Client: My target is the RNA polymerase alpha subunit C-terminal domain-containing protein from Candidatus Ryanbacteria, possibly just one domain of it: MSYEKYILRLILEIPLSEFDGDMRMPTRLETSMRVANVHTLREIFTQYQNQAALLSATQVGKKTVRDFVAILMELEKRHGVRFDWLEHPKT

My starting design is a 67-residue minibinder: METERERQLRELRERVLAWMRAQGAVSFADIPWEFRGDLIGVSDEEEKEVAVTFWRALMEHERERAQ

Computed backbone of the complex, before any changes:
């Protein structure tokens, strides 16, 4: 297993509530996921296969999804990982 | 009352945070493997505890930089 994939695996298991500062999850997302008993990024990606599916979650609108995507992109940059759930540009 | 495991994880967090302050590290991936030492257990849950400990140190360091 590559080091990048190992680090990704660990990040996927960090509780959503443990993200803080610039990486803090949107409040509506945390509330919605807590109600759904979803506590980690791995669980989000398992239950919501893409951004459209995540929009169906209670209290989650377009702004919340956009903010979540921005956080995931910053995590990719800071930690050298790549989330398959994100639809990366093909440019 | 703090258990031995809780003490080990707290001391790990303190060491990692001190290292991050000295180096200005901002990446979870840059934390030296030697800080994990014998604290990585044989189970997924123990490995997660160490990962969360490292992550908490990272978040505390980021909060300090934001102040």
């Amino acid at each position: 297993m590559s080091y990048e994939k190992y680090i990704l695996r660990l990040i996927l298991e960090i509780p959503l509530s443990e993200f803080d500062g610039d990486m803090r999850m949107p409040t509506r997302l945390e509330t919605s996921m807590r109600v759904a008993n979803v506590h980690t990024l791995r669980e989000i990606f398992t239950q919501y296969q893409n951004q459209a599916a995540l929009l169906s979650a209670t209290q989650v609108g377009k702004k919340t999804v956009r903010d979540f995507v921005a956080i995931l992109m910053e995590l990719e940059k800071r930690h050298g990982v790549r989330f398959d759930w994100l639809e990366h540009p093909k440019t | 009352m703090e258990t031995e495991r809780e003490r080990q994880l707290r001391e790990l967090r303190e060491r990692v945070l001190a290292w991050m302050r000295a180096q200005g590290a901002v990446s979870f991936a840059d934390i030296p493997w030697e800080f994990r030492g014998d604290l990585i257990g044989v189970s997924d849950e123990e490995e997660k505890e160490v990962a969360v400990t490292f992550w908490r140190a990272l978040m505390e360091h980021e909060r300090e930089r934001a102040q």

What does the site look like?

Consultant: It is mostly helical. The target's I7, L10, I11, I14, F19 and L75 form a hydrophobic patch, bordered by Y3, Y6, H79 and the charged R9, E13, E18, D20 and R78. The binder faces it with helices 2 and 3. Every structure and outcome here is predicted, and none is measured.

Client: What is the expected effect of F54L on binding?

Consultant: It is expected to enhance binding greatly, and it is carried forward. Neither side chain at this helix 3 position keeps contact with the target, so the contacts don't explain the gain. The smaller leucine may let the binder's own helices settle differently.

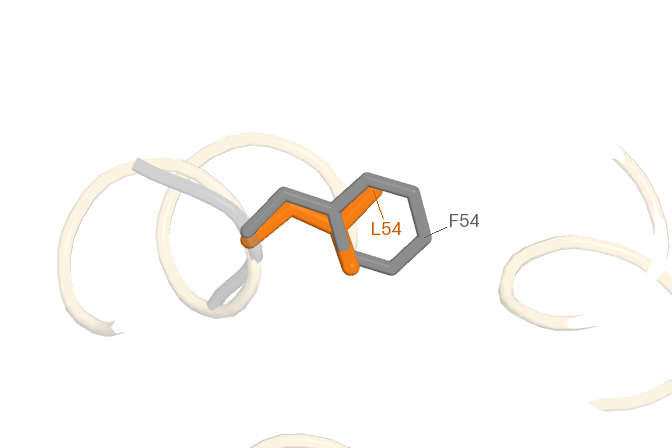
F54L, with the old side chain gray and the new one orange; target residues, blue in other close-ups, are too distant to be drawn. These views use one predicted model apiece and draw its polar contacts as dashes; only those that persist from model to model count as bonds in the text.

Client: Does M59L weaken or strengthen the grip?

Consultant: It weakens the predicted grip sharply. M59, on helix 3, rests against target D20, whereas leucine only grazes E18 and D20. Binder E62 also loses its salt bridge to target R78. Branched leucine probably lacks methionine's flexible reach.

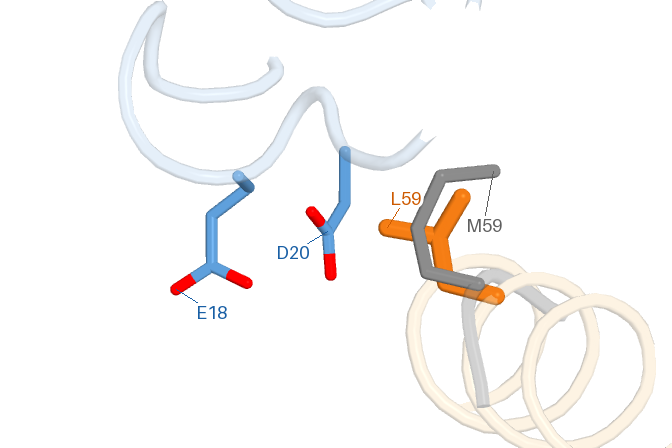
M59L beside target E18 and D20.

Client: Briefly, what's the effect of L58P+E62Q?

Consultant: Strongly negative, as modelled. On helix 3, L58 brushes target H79 and E62 pairs with target R78. The variant cannot be placed reliably, so its contacts are unknown. Proline tends to break helices and glutamine removes the charge, so either could contribute.

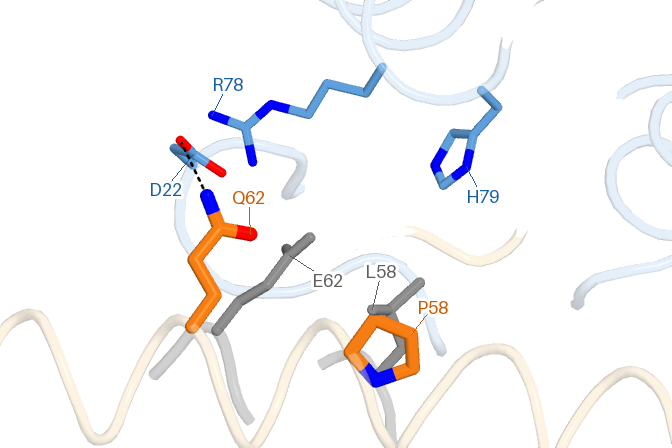
L58P+E62Q near target D22, R78 and H79.

Client: What happens when the binder carries A51V?

Consultant: Predicted binding stays about level, so the edit is not adopted. Alanine and valine both sit against target L10 from helix 3. There seems to be room for a slightly larger hydrophobic group.

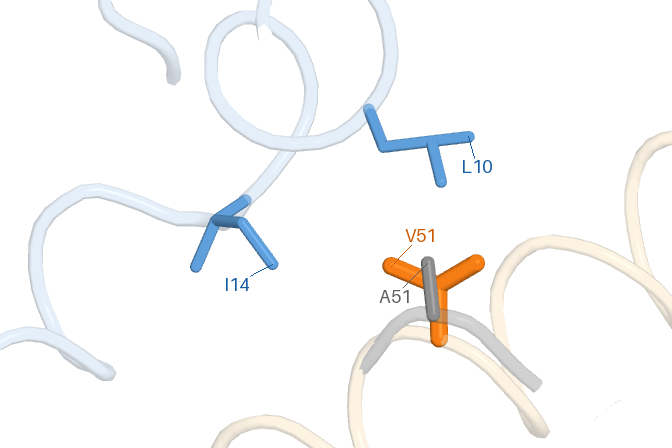
A51V beside target L10 and I14.

Client: Will E47Y+L58H let the binder engage more strongly?

Consultant: No, it is predicted to engage far less strongly. E47, on helix 3, hydrogen-bonds to target Y6, forms a salt bridge with R9 and touches L10. Tyrosine lies against those residues and bonds to the target backbone, but cannot replace the charge. Binder H58 gains closer contact with target H79. The lost salt bridge may matter, though neither edit is isolated.

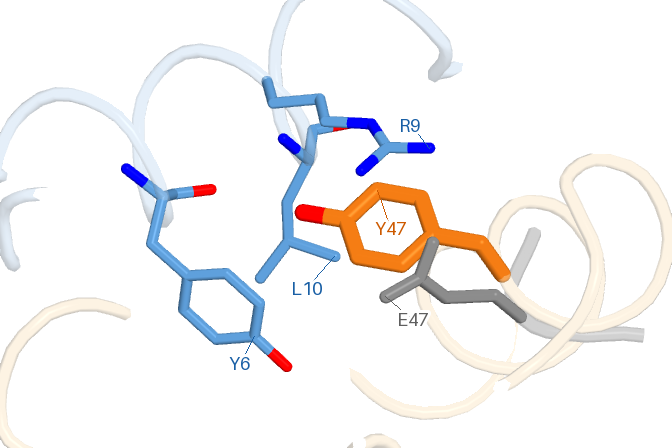
E47Y with target Y6, R9 and L10.

Client: I only have budget for variants that improve binding. Does E47D qualify?

Consultant: It doesn't; computed binding falls steeply. Aspartate keeps the charge but is one carbon shorter, apparently too short here. The bonds to target Y6 and R9 disappear, leaving only a glancing contact with L10.

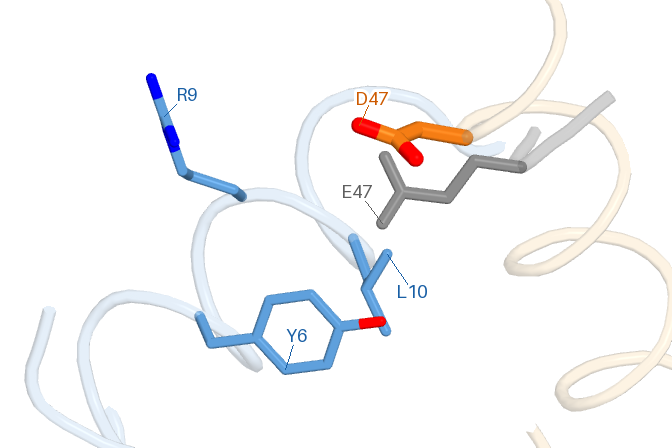
E47D with target Y6, R9 and L10.

Client: What should I expect from A29R+E47D+R56Q+R63L?

Consultant: It is expected to diminish binding greatly. In the best design so far, A29 on helix 2 meets target Y3 and I7, while E47, R56 and R63 on helix 3 form salt bridges with target R9, E18 and D20, respectively. No dependable arrangement emerges for the variant. E47D is harmful alone, and the share of the other edits is unknown.

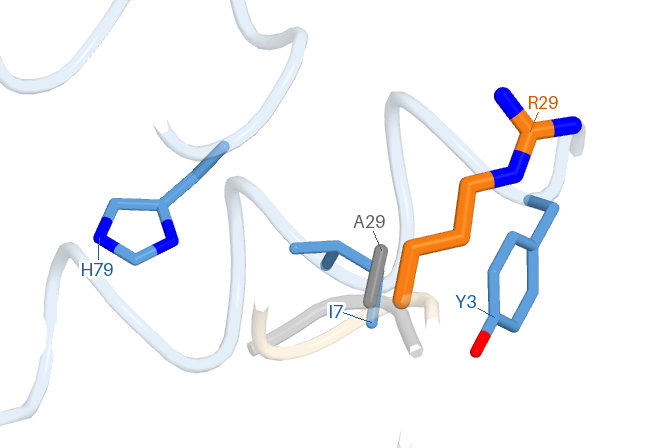
A29R, laid onto the earlier design's pose, near target Y3, I7 and H79.

Client: Does E47L tighten or loosen the grip?

Consultant: It loosens the modelled grip a great deal. Leucine lies against target R9 and L10, but offers neither the hydrogen bond to Y6 nor the salt bridge. Binder D44 pairs with target R9 instead, seemingly without making up the loss.

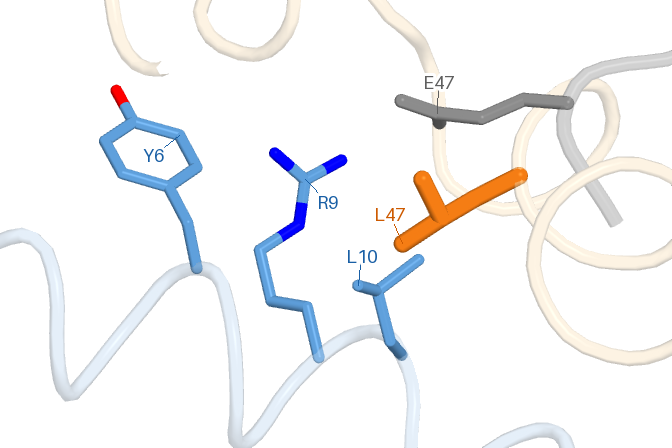
E47L with target Y6, R9 and L10.

Client: In a word or two, what does R36H do to binding?

Consultant: The prediction is strongly negative. R36, on helix 2, only skims target Y3, Y6, I7 and L10. Histidine settles against Y6 and hydrogen-bonds to it, while binder E47 loses touch with target L10. These contacts don't readily explain the drop, and they show that an added bond need not help.

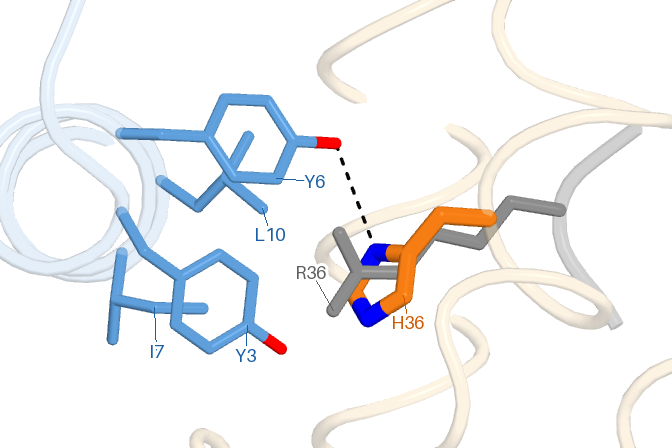
R36H near target Y3, Y6, I7 and L10.

Client: What happens with K48Q?

Consultant: Predicted binding deteriorates. K48, on helix 3, lies against target E13. Glutamine keeps that contact and adds a hydrogen bond to E13's backbone. Losing a positive charge beside an acidic residue may outweigh that gain.

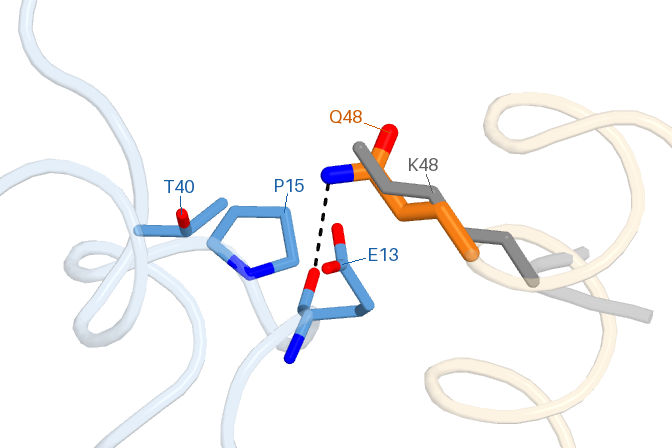
K48Q near target E13, P15 and T40.

Client: Will F28I+E47S engage the target more strongly?

Consultant: No, much less strongly, by prediction. F28, on helix 2, covers target I7, L10, I11 and H79. Isoleucine keeps the backbone hydrogen bond to H79 but misses I11, and binder S47 makes no lasting contact. Given the earlier edits at position 47, losing glutamate could suffice, so I can't blame F28I separately.

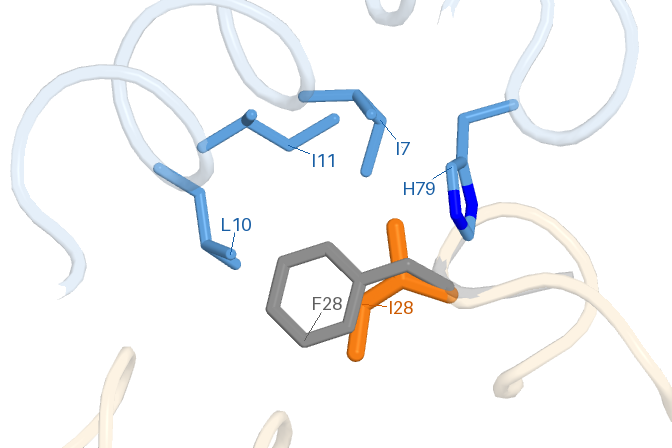
F28I among target I7, L10, I11 and H79.

Client: Does W33L+R36M+A51I+W55Y qualify for my budget?

Consultant: It doesn't; expected binding drops sharply, and the variant's position on the target is uncertain. W55, on helix 3, spans target I11, I14, E18, F19, L75 and H79 and hydrogen-bonds to E18's backbone. Tyrosine may fill that space poorly. However, A51 touches target L10, and although W33 and R36 make little or no contact, any of these edits could contribute.

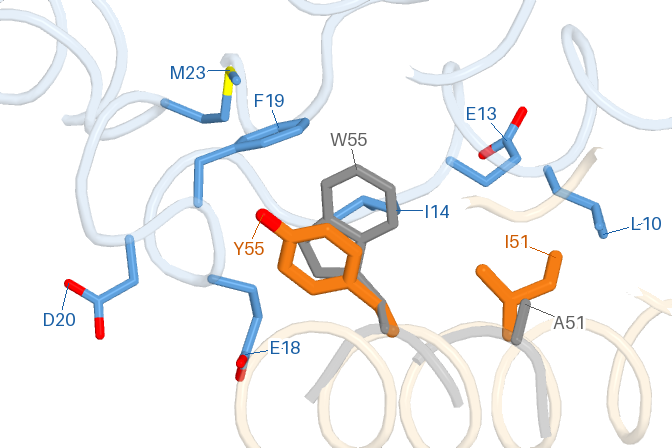
A51I+W55Y with target residues including L10, I14, E18 and F19.

Client: What is the expected effect of R36Y?

Consultant: It is expected to diminish binding greatly. Like arginine, tyrosine only skims target Y3, Y6, I7 and L10, so the contacts give no clear cause. Taken with R36H, it suggests that arginine's charge or flexibility suits this position better than a ring.

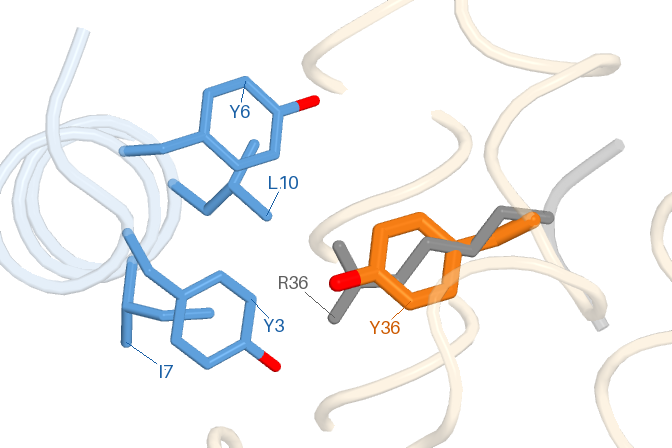
R36Y near target Y3, Y6, I7 and L10.

Client: Does W33R+A51V weaken or strengthen the grip?

Consultant: It strengthens the predicted grip, and both edits join F54L in the best design so far. On helix 2, W33 has no persistent contact just before this edit, whereas R33 lies against target Y3 with a backbone hydrogen bond. V51 reaches target I14 as well as L10. Since A51V alone is neutral, the gain probably comes from W33R or from the pairing.

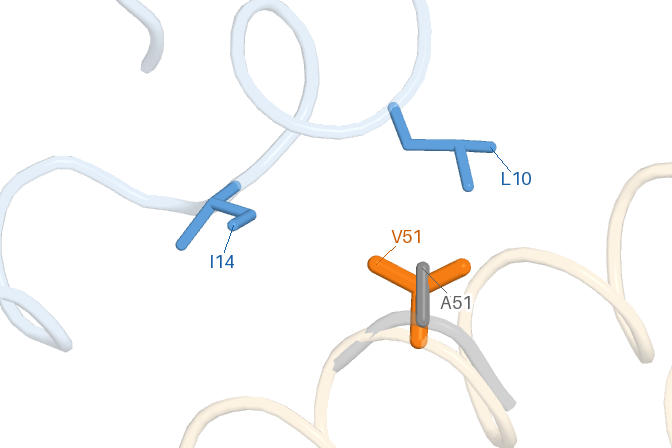
A51V beside target L10 and I14.

Client: In brief, what's the effect of Q8E+M20A+P32V+D44E?

Consultant: Positive, as computed, and all four are carried forward. Positions 8 and 20 on helix 1 and 44 on helix 3 have no sustained target contact before or after. On helix 2, valine meets target I7 and L10 just as proline does. Binder W55 regains target I11, a contact lost with W33R+A51V. That hints at a subtle shift in fit, but no single edit earns the credit.

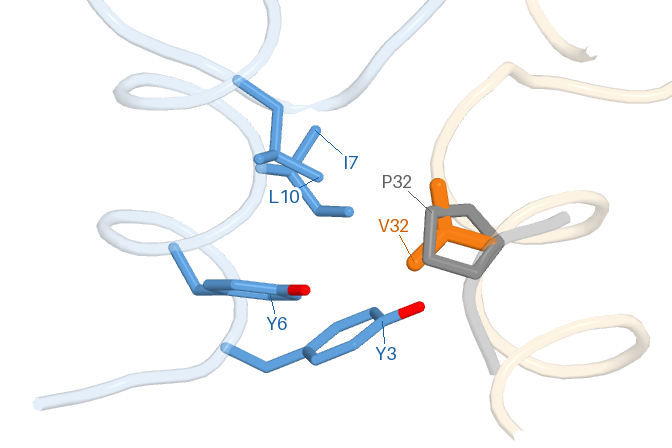
P32V near target Y3, Y6, I7 and L10.

Client: What happens to binding with V32L+R63P?

Consultant: It is predicted to deteriorate badly. The larger leucine keeps target I7 but trades L10 for Y3 and Y6. Proline removes the salt bridge to target D20 and may distort helix 3. Either edit could be responsible.

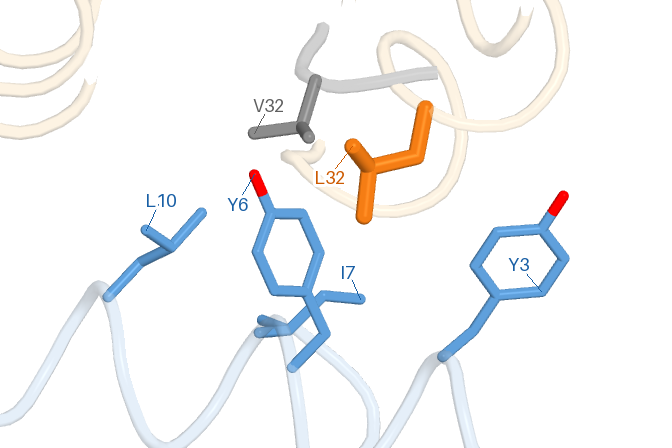
V32L near target Y3, Y6, I7 and L10.

Client: Will S27M+E47K let the binder engage more strongly?

Consultant: No, about as strongly in the prediction, so neither is kept. In the loop before helix 2, methionine rests on target R78 and H79, which serine only brushes. In the best design so far, E47 merely grazes target Y6 and L10, and lysine does likewise. With glutamate's earlier bonds already absent, there may be little to lose, although the edits could also offset each other.

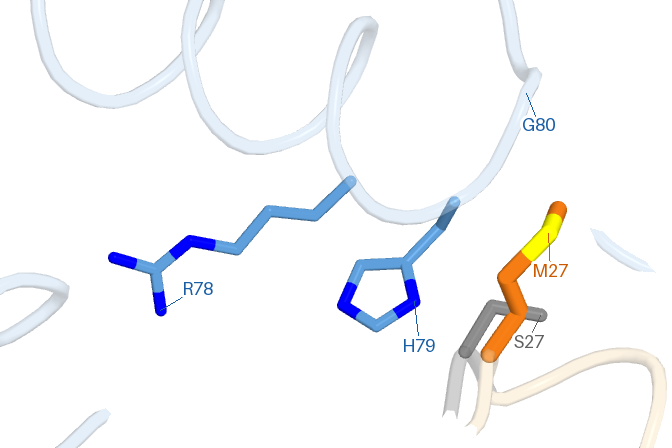
S27M beside target R78, H79 and G80.

Client: Does F28L+E62N earn a place in my budget?

Consultant: It doesn't; modelled binding is flat. Leucine keeps target I11 and the backbone hydrogen bond to H79, but no longer presses against L10 or H79. Asparagine gives up the salt bridge to target R78. New contacts elsewhere, including a hydrogen bond from binder E47 to target Y6, may compensate.

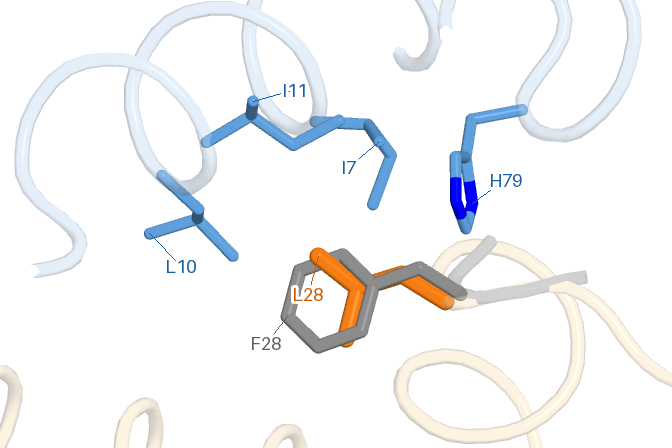
F28L among target I7, L10, I11 and H79.

Client: Which design is best overall?

Consultant: The one carrying Q8E+M20A+P32V+W33R+D44E+A51V+F54L. It is predicted to bind far better than the start, with a confidently modelled interface. Its sequence is: METERERELRELRERVLAWARAQGAVSFADIVREFRGDLIGVSEEEEKEVVVTLWRALMEHERERAQ

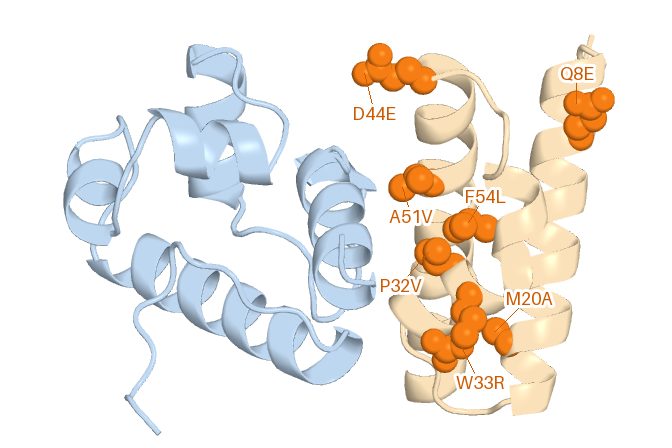
The whole final complex, with the target pale blue, the binder pale orange and side chains that differ from the start as orange spheres.

Client: So what does this target want from a binder?

Consultant: The predictions favor a hydrophobic center with polar partners around it. The binder's large W55 and F28, with the compact V32 and V51, cover the target's hydrophobic patch. A29 and R33 hold target Y3 through backbone hydrogen bonds, and flexible M59 reaches target D20. At the rim, positive R56 and R63 pair with target E18 and D20, and negative E62 with target R78, though F28 and E62 can be replaced together at no evident cost. Leucine is favored over phenylalanine at 54 despite making no steady contact.

The predictions disfavor histidine or tyrosine at 36, glutamine in place of lysine at 48, leucine at 59, and variants that put proline in helix 3. They also favor keeping glutamate's length and charge at 47 wherever it bonds to target Y6 and R9.